Biochemist: The target is 6-carboxy-5,6,7,8-tetrahydropterin synthase from Nitrospirota.

Target sequence: MYEIKVITTISAAHSLRNYPGDCKNIHGHNYKVEVVMQSEGLDNLGMAIDFRMLRQEIERLLQTLDHTYINDKPPFDTINPTAENLSQWIYDTLSKKLNRDIARVCRVNVWENENSSASYFD

Starting nanobody, numbered sequentially along the chain: EVQLVESGGGVVQPGGSLRLSCAASGFTFDYTTMYWYRQAAGIERELIASIFNERMIAYVDSVKGRFTISRDNSENTMYLQMNSLRAEDTGLYYCAAFVDNEDDDDVPYEMYWGQGTLVTVSS

Modelled complex:
């Protein structure tokens, strides 16, 4: 079993709707997003998945949020943009695009800062 | 070509029910976030519900408990079941989709809109 990780960062603002505290106000984070895939095998080049392809798909998705107010961006124009919901959305979207017979997205980690993160996995 | 075609609108009495449909084509439906918006006369279009999958569904407060959004990925169709309708639910209901432009690296994701279906709630 192989594990493949790609880490990328985005800078974005958000606010938490109906939160009783300072997070209901607009504020920014430098998010770190880690996408982890598992693979049971390798291709004829000895690779579990092409890192460039994986990174490109992650960046295609995340550029919709980068340098934005996340609350204005689907689906966070309805769903609170918590780190938990971000991690689940990234997981679910990338799983449908990237999963194959021998390889799947197994975990997404979203860090709001150096000390705080949320993870989604099944 | 992305197409979204709404249907199921009509005239109904307060307390009644309607079911709207949005038939989608021209994109990969299974991993696309779908939306219902409505627009009352003289008011900006407002989001009322969204669905990505069975675990990621959201509603605005004014429709929670009365409206149910759902999707059938095998039919490329999204639905809105509207119950306990009120006069303030009257408006033009739009289907929208946040579509991955898989062949366009410059504009990778984009919102597309249907033409709308009219719902009138009146006695």
């Amino acid at each position: 079993m192989y594990e493949i990780k790609v880490i990328t960062t985005i800078s974005a603002a958000h606010s938490l709707r109906n939160y009783p505290g300072d997070c209901k106000n607009i504020h920014g984070h430098n998010y770190k997003v880690e996408v982890v895939m598992q693979s049971e095998g390798l291709d004829n080049l000895g690779m579990a998945i092409d890192f460039r392809m994986l990174r490109q798909e992650i960046e295609r998705l995340l550029q919709t949020l980068d340098h934005t107010y996340i609350n204005d961006k689907p689906p966070f124009d309805t769903i609170n943009p918590t780190a938990e919901n971000l991690s689940q959305w990234i997981y679910d979207t990338l799983s449908k695009k990237l999963n194959r017979d021998i390889a799947r997205v197994c975990r997404v980690n979203v860090w709001e800062n150096e000390n705080s993160s949320a993870s989604y996995f099944d | 070509e992305v197409q979204l075609v709404e249907s199921g609108g009509g005239v109904v009495q307060p307390g009644g029910s309607l079911r709207l449909s949005c038939a989608a084509s021209g994109f990969t439906f299974d991993y696309t976030t779908m939306y219902w918006y409505r627009q009352a006369a003289g008011i900006e279009r407002e989001l009322i519900a969204s669905i990505f999958n069975e675990r990621m569904i959201a509603y605005v407060d004014s429709v929670k408990g009365r409206f149910t959004i759902s999707r059938d990925n095998s039919e490329n169709t999204m639905y809105l079941q509207m119950n306990s309708l009120r006069a303030e639910d009257t408006g033009l209901y739009y289907c929208a989709a946040f579509v991955d432009n898989e062949d366009d690296d410059d504009v990778p994701y984009e919102m597309y809109w249907g033409q709308g279906t009219l719902v009138t709630v009146s006695s």

All structures and binding effects here are predicted rather than measured.

What do Y31E, T33I and R55I do to the nanobody?

Structural biologist: They bring a predicted loss. Binder Tyr31 normally lies against target Lys96 and Lys97, and binder Thr33 against target Pro75. Binder Arg55 makes a salt bridge to target Asp92 and a hydrogen bond to target Tyr120. Isoleucine's side chain can make neither, which may contribute, but the mutant cannot be placed reliably.

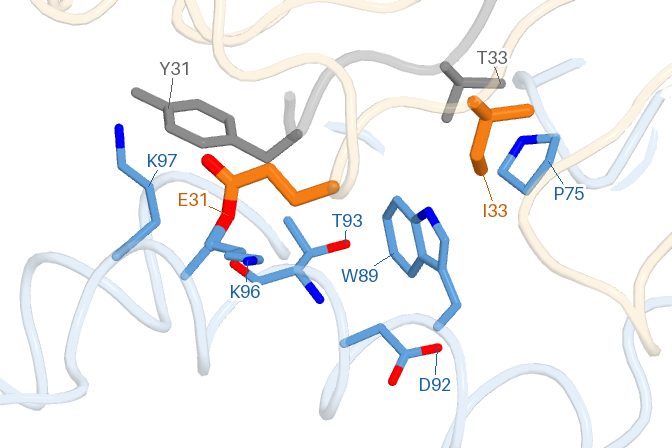
Y31E and T33I, with old side chains gray, new ones orange, and target residues including Pro75, Lys96 and Lys97 blue. Only one of the repeated predictions is pictured each time, with dashes for its possible hydrogen bonds; only those that persist from model to model count as bonds in the text.

Biochemist: What about F52T, A58Q and Y109I?

Structural biologist: The modelled interaction gets much weaker, leaving no dependable pose. Beforehand, binder Phe52 and Ala58 touch target Asp92 and Thr78 respectively, while binder Tyr109 lies along target Arg60, Leu61 and Thr64 and hydrogen-bonds to Lys97. Removing two aromatic rings plausibly costs packing.

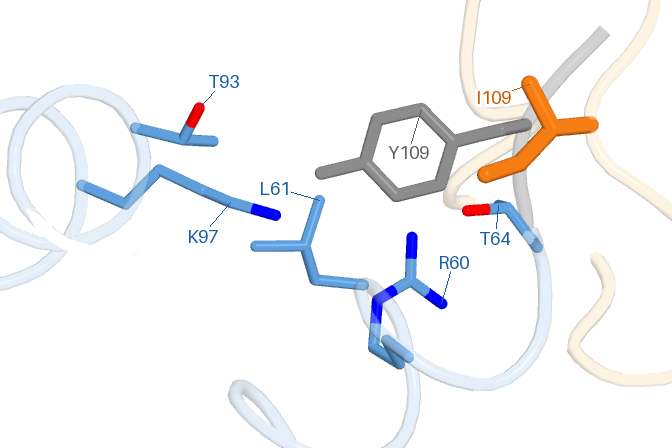
Y109I overlaid on the earlier pose, near target Arg60, Leu61, Thr64 and Lys97.

Biochemist: And M56H with D100W?

Structural biologist: A large predicted loss, with the new contacts uncertain. Binder Met56 fits against target Ile79, Gln88 and Trp89, a largely hydrophobic patch that may suit flexible methionine better than polar histidine. Replacing binder Asp100 also sacrifices salt bridges to target Arg60 and Lys97, though it removes a like charge near Glu57.

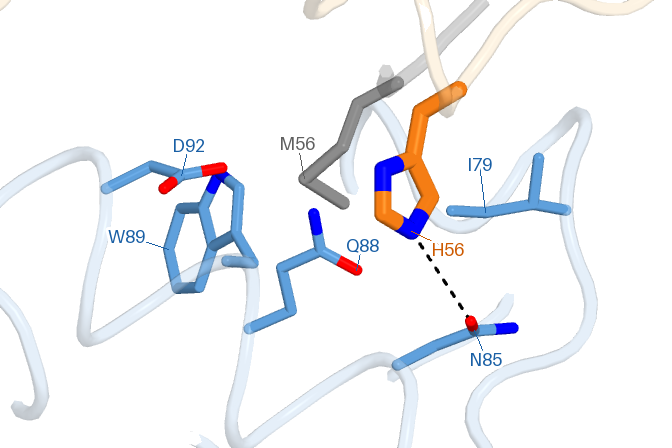
M56H beside target Ile79, Gln88 and Trp89.

Biochemist: How do Y31F and D104N fare?

Structural biologist: The modelled interaction is essentially unchanged. Binder Phe31 keeps the packing against target Lys96 and Lys97, suggesting that tyrosine's hydroxyl is dispensable here. Binder residue 104 only grazes target Arg60 either way.

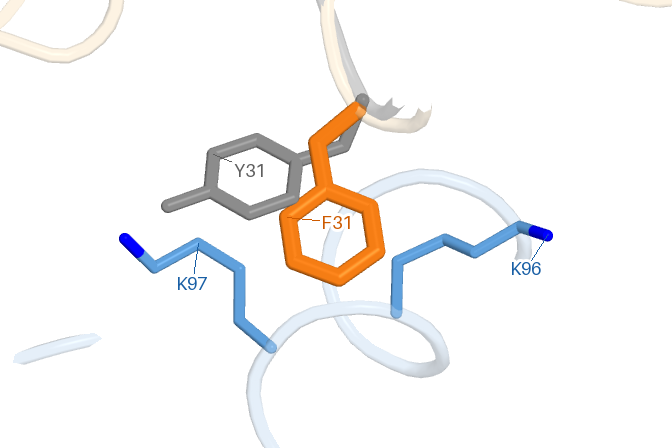
Y31F beside target Lys96 and Lys97.

Biochemist: What happens with T33V and A58H?

Structural biologist: The prediction stays about level. Binder Val33, similar in shape to threonine, still meets target Pro75, and binder His58 meets target Thr78 as alanine does. The starting sequence remains the working design.

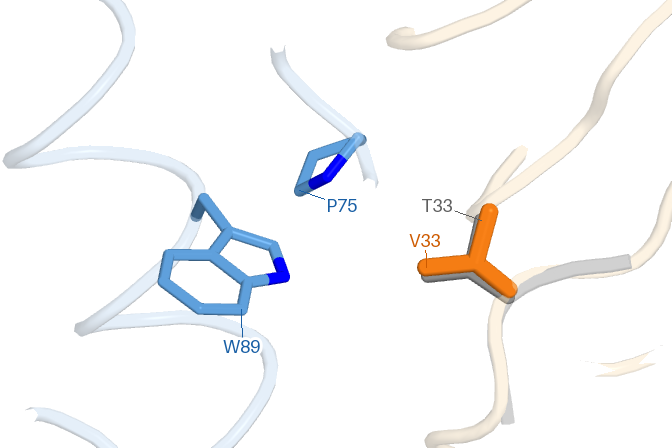
T33V near target Pro75 and Trp89.

Biochemist: What about F98Y with D105P?

Structural biologist: That is a predicted gain, and this mutant becomes the working design. The binder's ring at 98 stays against target Pro74 but leaves Thr64. Binder Pro105 gives up aspartate's salt bridge to target Arg60 and finds no lasting partner. Contacts alone don't explain the gain; proline might stiffen the CDR3 loop, but neither change is isolated.

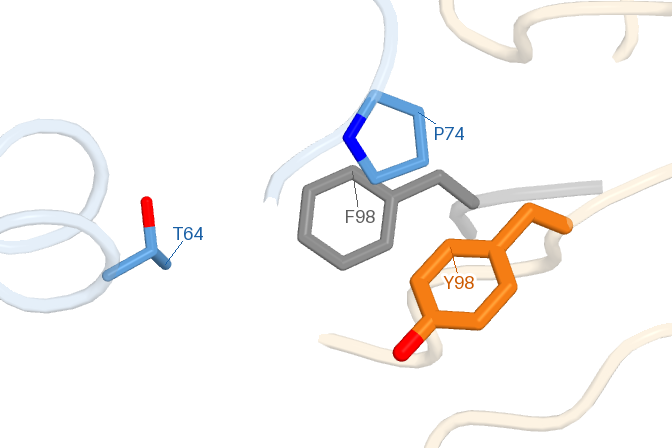
F98Y with target Thr64 and Pro74.

Biochemist: And T33I with D106P?

Structural biologist: The modelled interaction becomes much weaker. Binder Thr33 now touches target Pro74 and Pro75, whereas isoleucine keeps only Pro75. Binder Phe52 also loses target Pro75, although binder Leu47 gains target Thr78. Binder residue 106 has no persistent contact in either form. Extra bulk at 33 or a constrained backbone at 106 could be responsible.

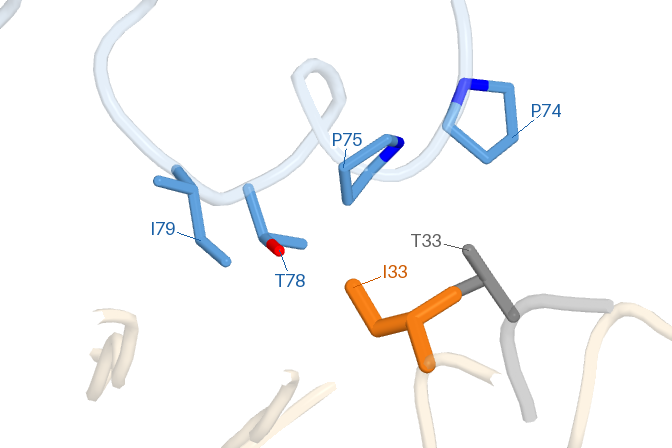
T33I near target Pro74, Pro75 and Thr78.

Biochemist: What do D30F and M56H give?

Structural biologist: A large predicted loss, without a trustworthy pose. In the working design, binder Asp30 touches target Lys96, and binder Met56 nestles among target Phe76, Ile79, Asn85 and Trp89. Histidine again looks ill suited to that patch, though again it has a companion change.

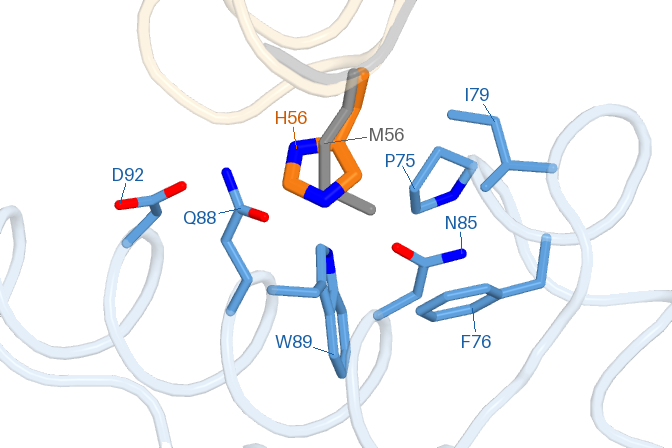
M56H overlaid on the earlier pose, among target Phe76, Ile79, Asn85 and Trp89.

Biochemist: How about T33V, R55T and D100N?

Structural biologist: The modelled interaction gets weaker. Binder Arg55 touches target Gln88 and bonds with Asp92 and Tyr120; the shorter, neutral threonine only hydrogen-bonds to Gln88, which binder Met56 now also touches. Binder Val33 retains both target prolines, and binder residue 100 has no stable contact before or after, so losing arginine is the likeliest cause.

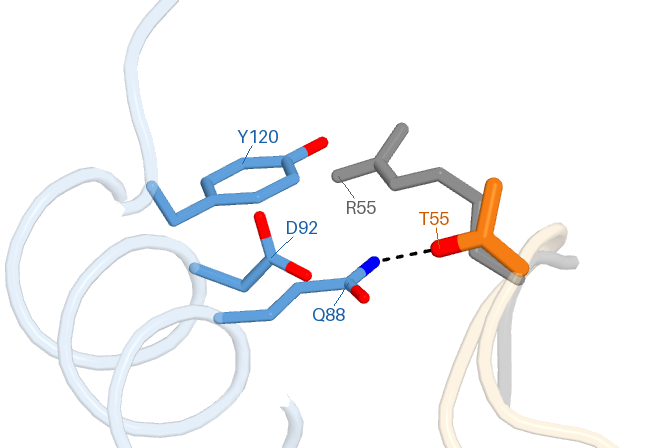
R55T with target Gln88, Asp92 and Tyr120.

Biochemist: And D106S with Y109R?

Structural biologist: The modelled interaction gets stronger, so both join the working design. Binder Tyr109 by now only brushes target Thr64, and arginine holds no consistent contact there. Neither does aspartate or serine at binder position 106. The loop becomes less negative, but no direct contact accounts for the result.

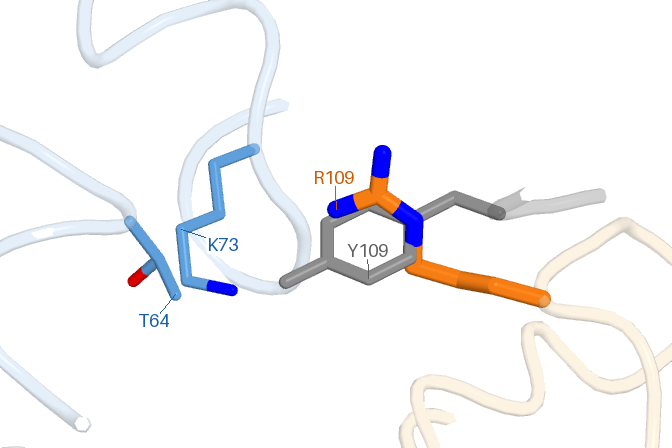
Y109R near target Thr64 and Lys73.

Biochemist: What comes of F52W and Y98L?

Structural biologist: A large predicted loss. Binder Trp52 keeps phenylalanine's contacts with target Pro75 and Trp89 and adds Asp92 and Thr93. Binder Leu98 still meets target Pro74, but a salt bridge between binder Asp100 and target Lys73 disappears. The bigger ring may disturb the fit despite touching more, or leucine may cover proline less well than tyrosine does.

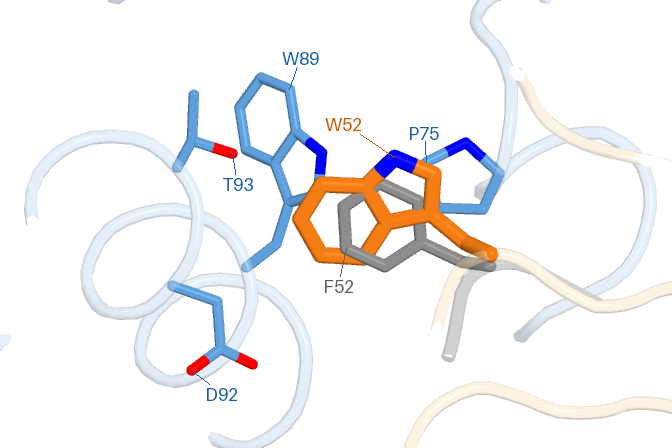
F52W among target Pro75, Trp89, Asp92 and Thr93.

Biochemist: What about T33I, M56N and Y98W?

Structural biologist: The modelled interaction is far weaker, and the mutant's placement is unclear. Binder Met56 otherwise rests on target Phe76, Ile79 and Trp89, nonpolar partners that short, polar asparagine should match poorly. Binder Thr33 and Tyr98 both adjoin target Pro74, where larger side chains may crowd.

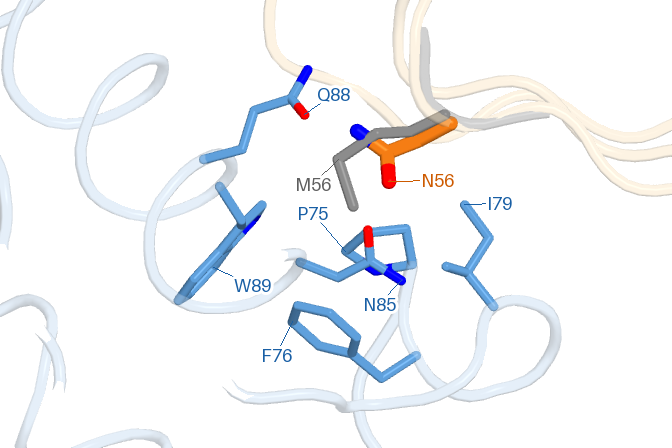
M56N overlaid on the earlier pose, near target Phe76, Ile79 and Trp89.

Biochemist: And F29V, D104S and R109Y?

Structural biologist: A large predicted gain, and all three enter the working design. The pose shifts. Restored binder Tyr109 lies against target Leu61 and Thr64, where arginine had no lasting contact. Binder residue 104, previously free, now skims target Arg60, while binder residue 29 has no steady partner either way.

Target Lys96 gains hydrogen bonds from binder Thr28 and a salt bridge from binder Asp30. In exchange, binder Tyr31, Thr33 and Phe52 lose target Lys96, Pro74 and Pro75 respectively. Val29 may reshape the binder's CDR1 loop, but the credit cannot be divided.

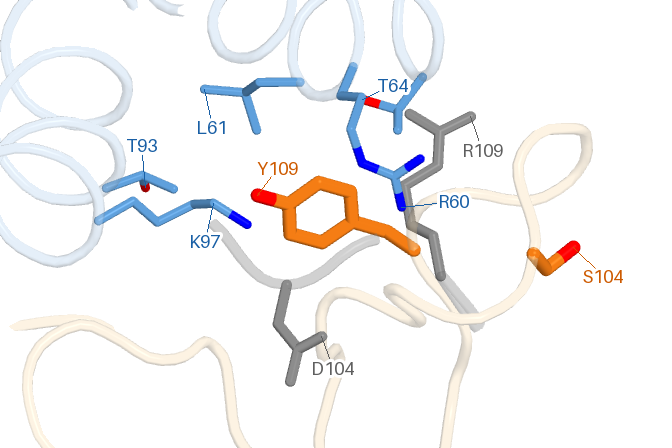
R109Y and D104S near target Arg60, Leu61 and Thr64, with the old binder overlaid on the new pose.

Biochemist: How do T33V and F52L fare?

Structural biologist: The modelled interaction gets much weaker. Binder Phe52 spans target Trp89 and Asp92, but leucine reaches only Trp89. Binder Asp30 loses its salt bridge to target Lys96, although binder Tyr109 picks up target Thr93. Binder Val33 keeps target Pro75 and appeared harmless earlier, so suspicion falls on the missing ring.

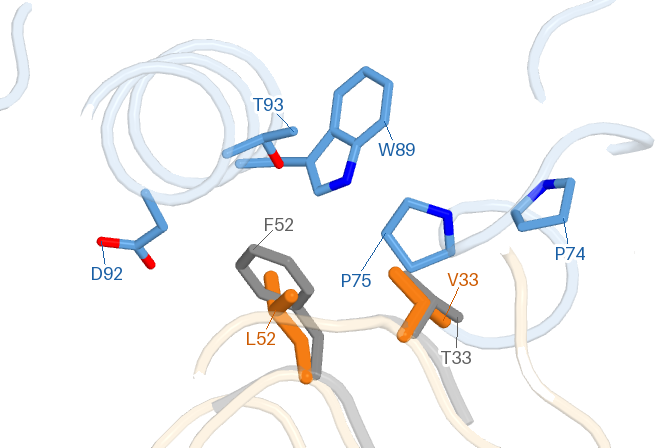
F52L and T33V beside target Pro75, Trp89 and Asp92.

Biochemist: What do T28Q, D30Y and N53Y do?

Structural biologist: They produce a large predicted loss and no reliable pose. Binder Thr28 and Asp30 hold target Lys96, and binder Asn53 hydrogen-bonds to target Asp92. Larger replacements probably disrupt this compact polar network, and tyrosine lacks aspartate's charge.

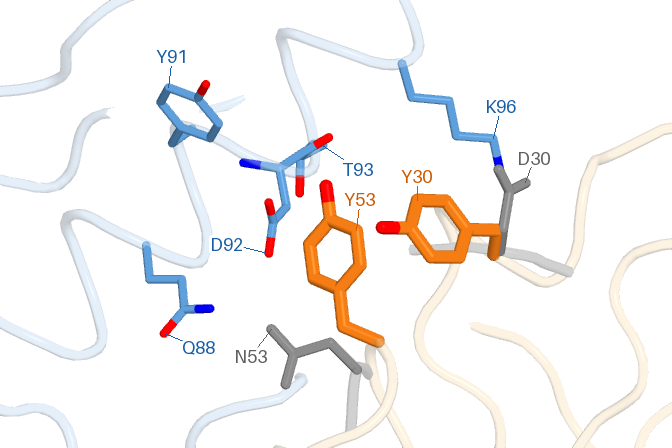
N53Y and D30Y overlaid on the earlier pose, near target Asp92 and Lys96.

Biochemist: And Y31N, F52L and N101G?

Structural biologist: A much weaker modelled interaction, with the new geometry unresolved. Binder Tyr31 and Phe52 both lean on target Asp92, so two rings leave the same helix. Binder Asn101 has a backbone hydrogen bond with target Arg60; glycine could preserve that, but might loosen the loop.

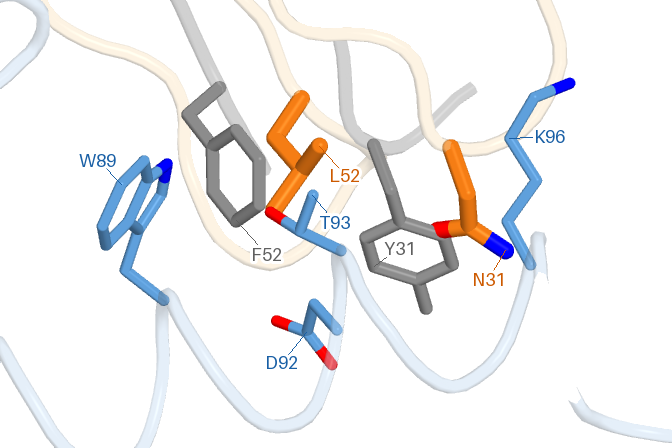
F52L and Y31N near target Trp89, Asp92 and Lys96.

Biochemist: What about T32Y with F52I?

Structural biologist: The predicted loss is large, and no pose is convincing. Binder Thr32 hydrogen-bonds to target Lys96, a geometry that the much longer tyrosine may not reproduce. Branched isoleucine probably cannot mimic the flat face of binder Phe52 against target Trp89 and Asp92.

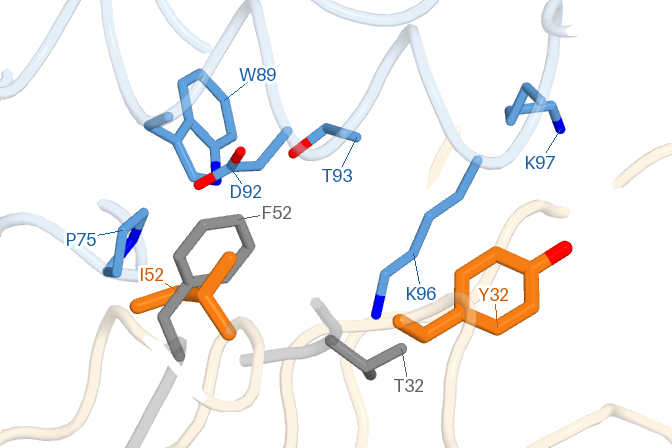
F52I and T32Y with target Trp89, Asp92 and Lys96.

Biochemist: Which design comes out best, and what does this target want from a binder?

Structural biologist: The best carries F29V, F98Y, D104S, D105P and D106S, with Tyr109 restored, for a large predicted gain over the start.

Its sequence is: EVQLVESGGGVVQPGGSLRLSCAASGFTVDYTTMYWYRQAAGIERELIASIFNERMIAYVDSVKGRFTISRDNSENTMYLQMNSLRAEDTGLYYCAAYVDNEDSPSVPYEMYWGQGTLVTVSS

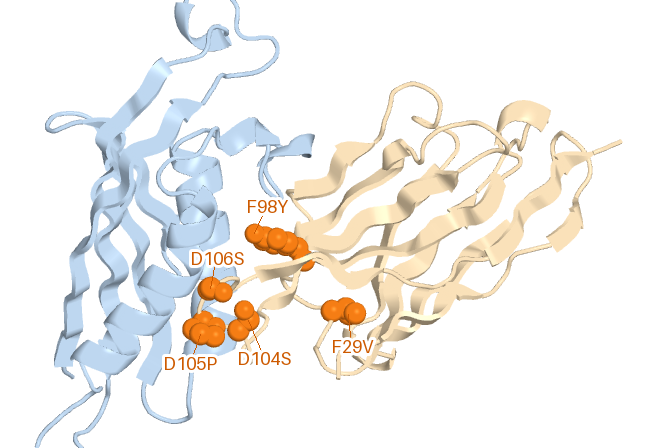
The final complex, with the target pale blue, the binder pale orange and side chains that differ from the start as orange spheres.

Structural biologist: The predictions favor a hydrophobic centre, with binder Phe52 and flexible Met56 against target Trp89 and its neighbours. They also favor a small side chain at binder position 33 by target Pro75, and binder tyrosines at 98 and 109 against target Pro74 and Leu61 respectively. Binder Tyr35, Leu47 and Ser50 cover target Asp77 and Thr78 between them, but remain untested.

Around that centre, the preferred model uses polar partners: binder Thr28, Asp30 and Thr32 for target Lys96, binder Asn53 for target Asp92, and binder Asp100 and Glu102 for the target's basic Arg60 and Lys97 patch. Every predicted gain includes replacing an aspartate at binder positions 104 to 106, though that does not guarantee one.

In the binder, the predictions argue against resizing Phe52, polar residues at 56, isoleucine at 33, replacing Arg55 and putting bulky rings into the polar network. Since every mutant combines changes, each of these preferences remains an inference.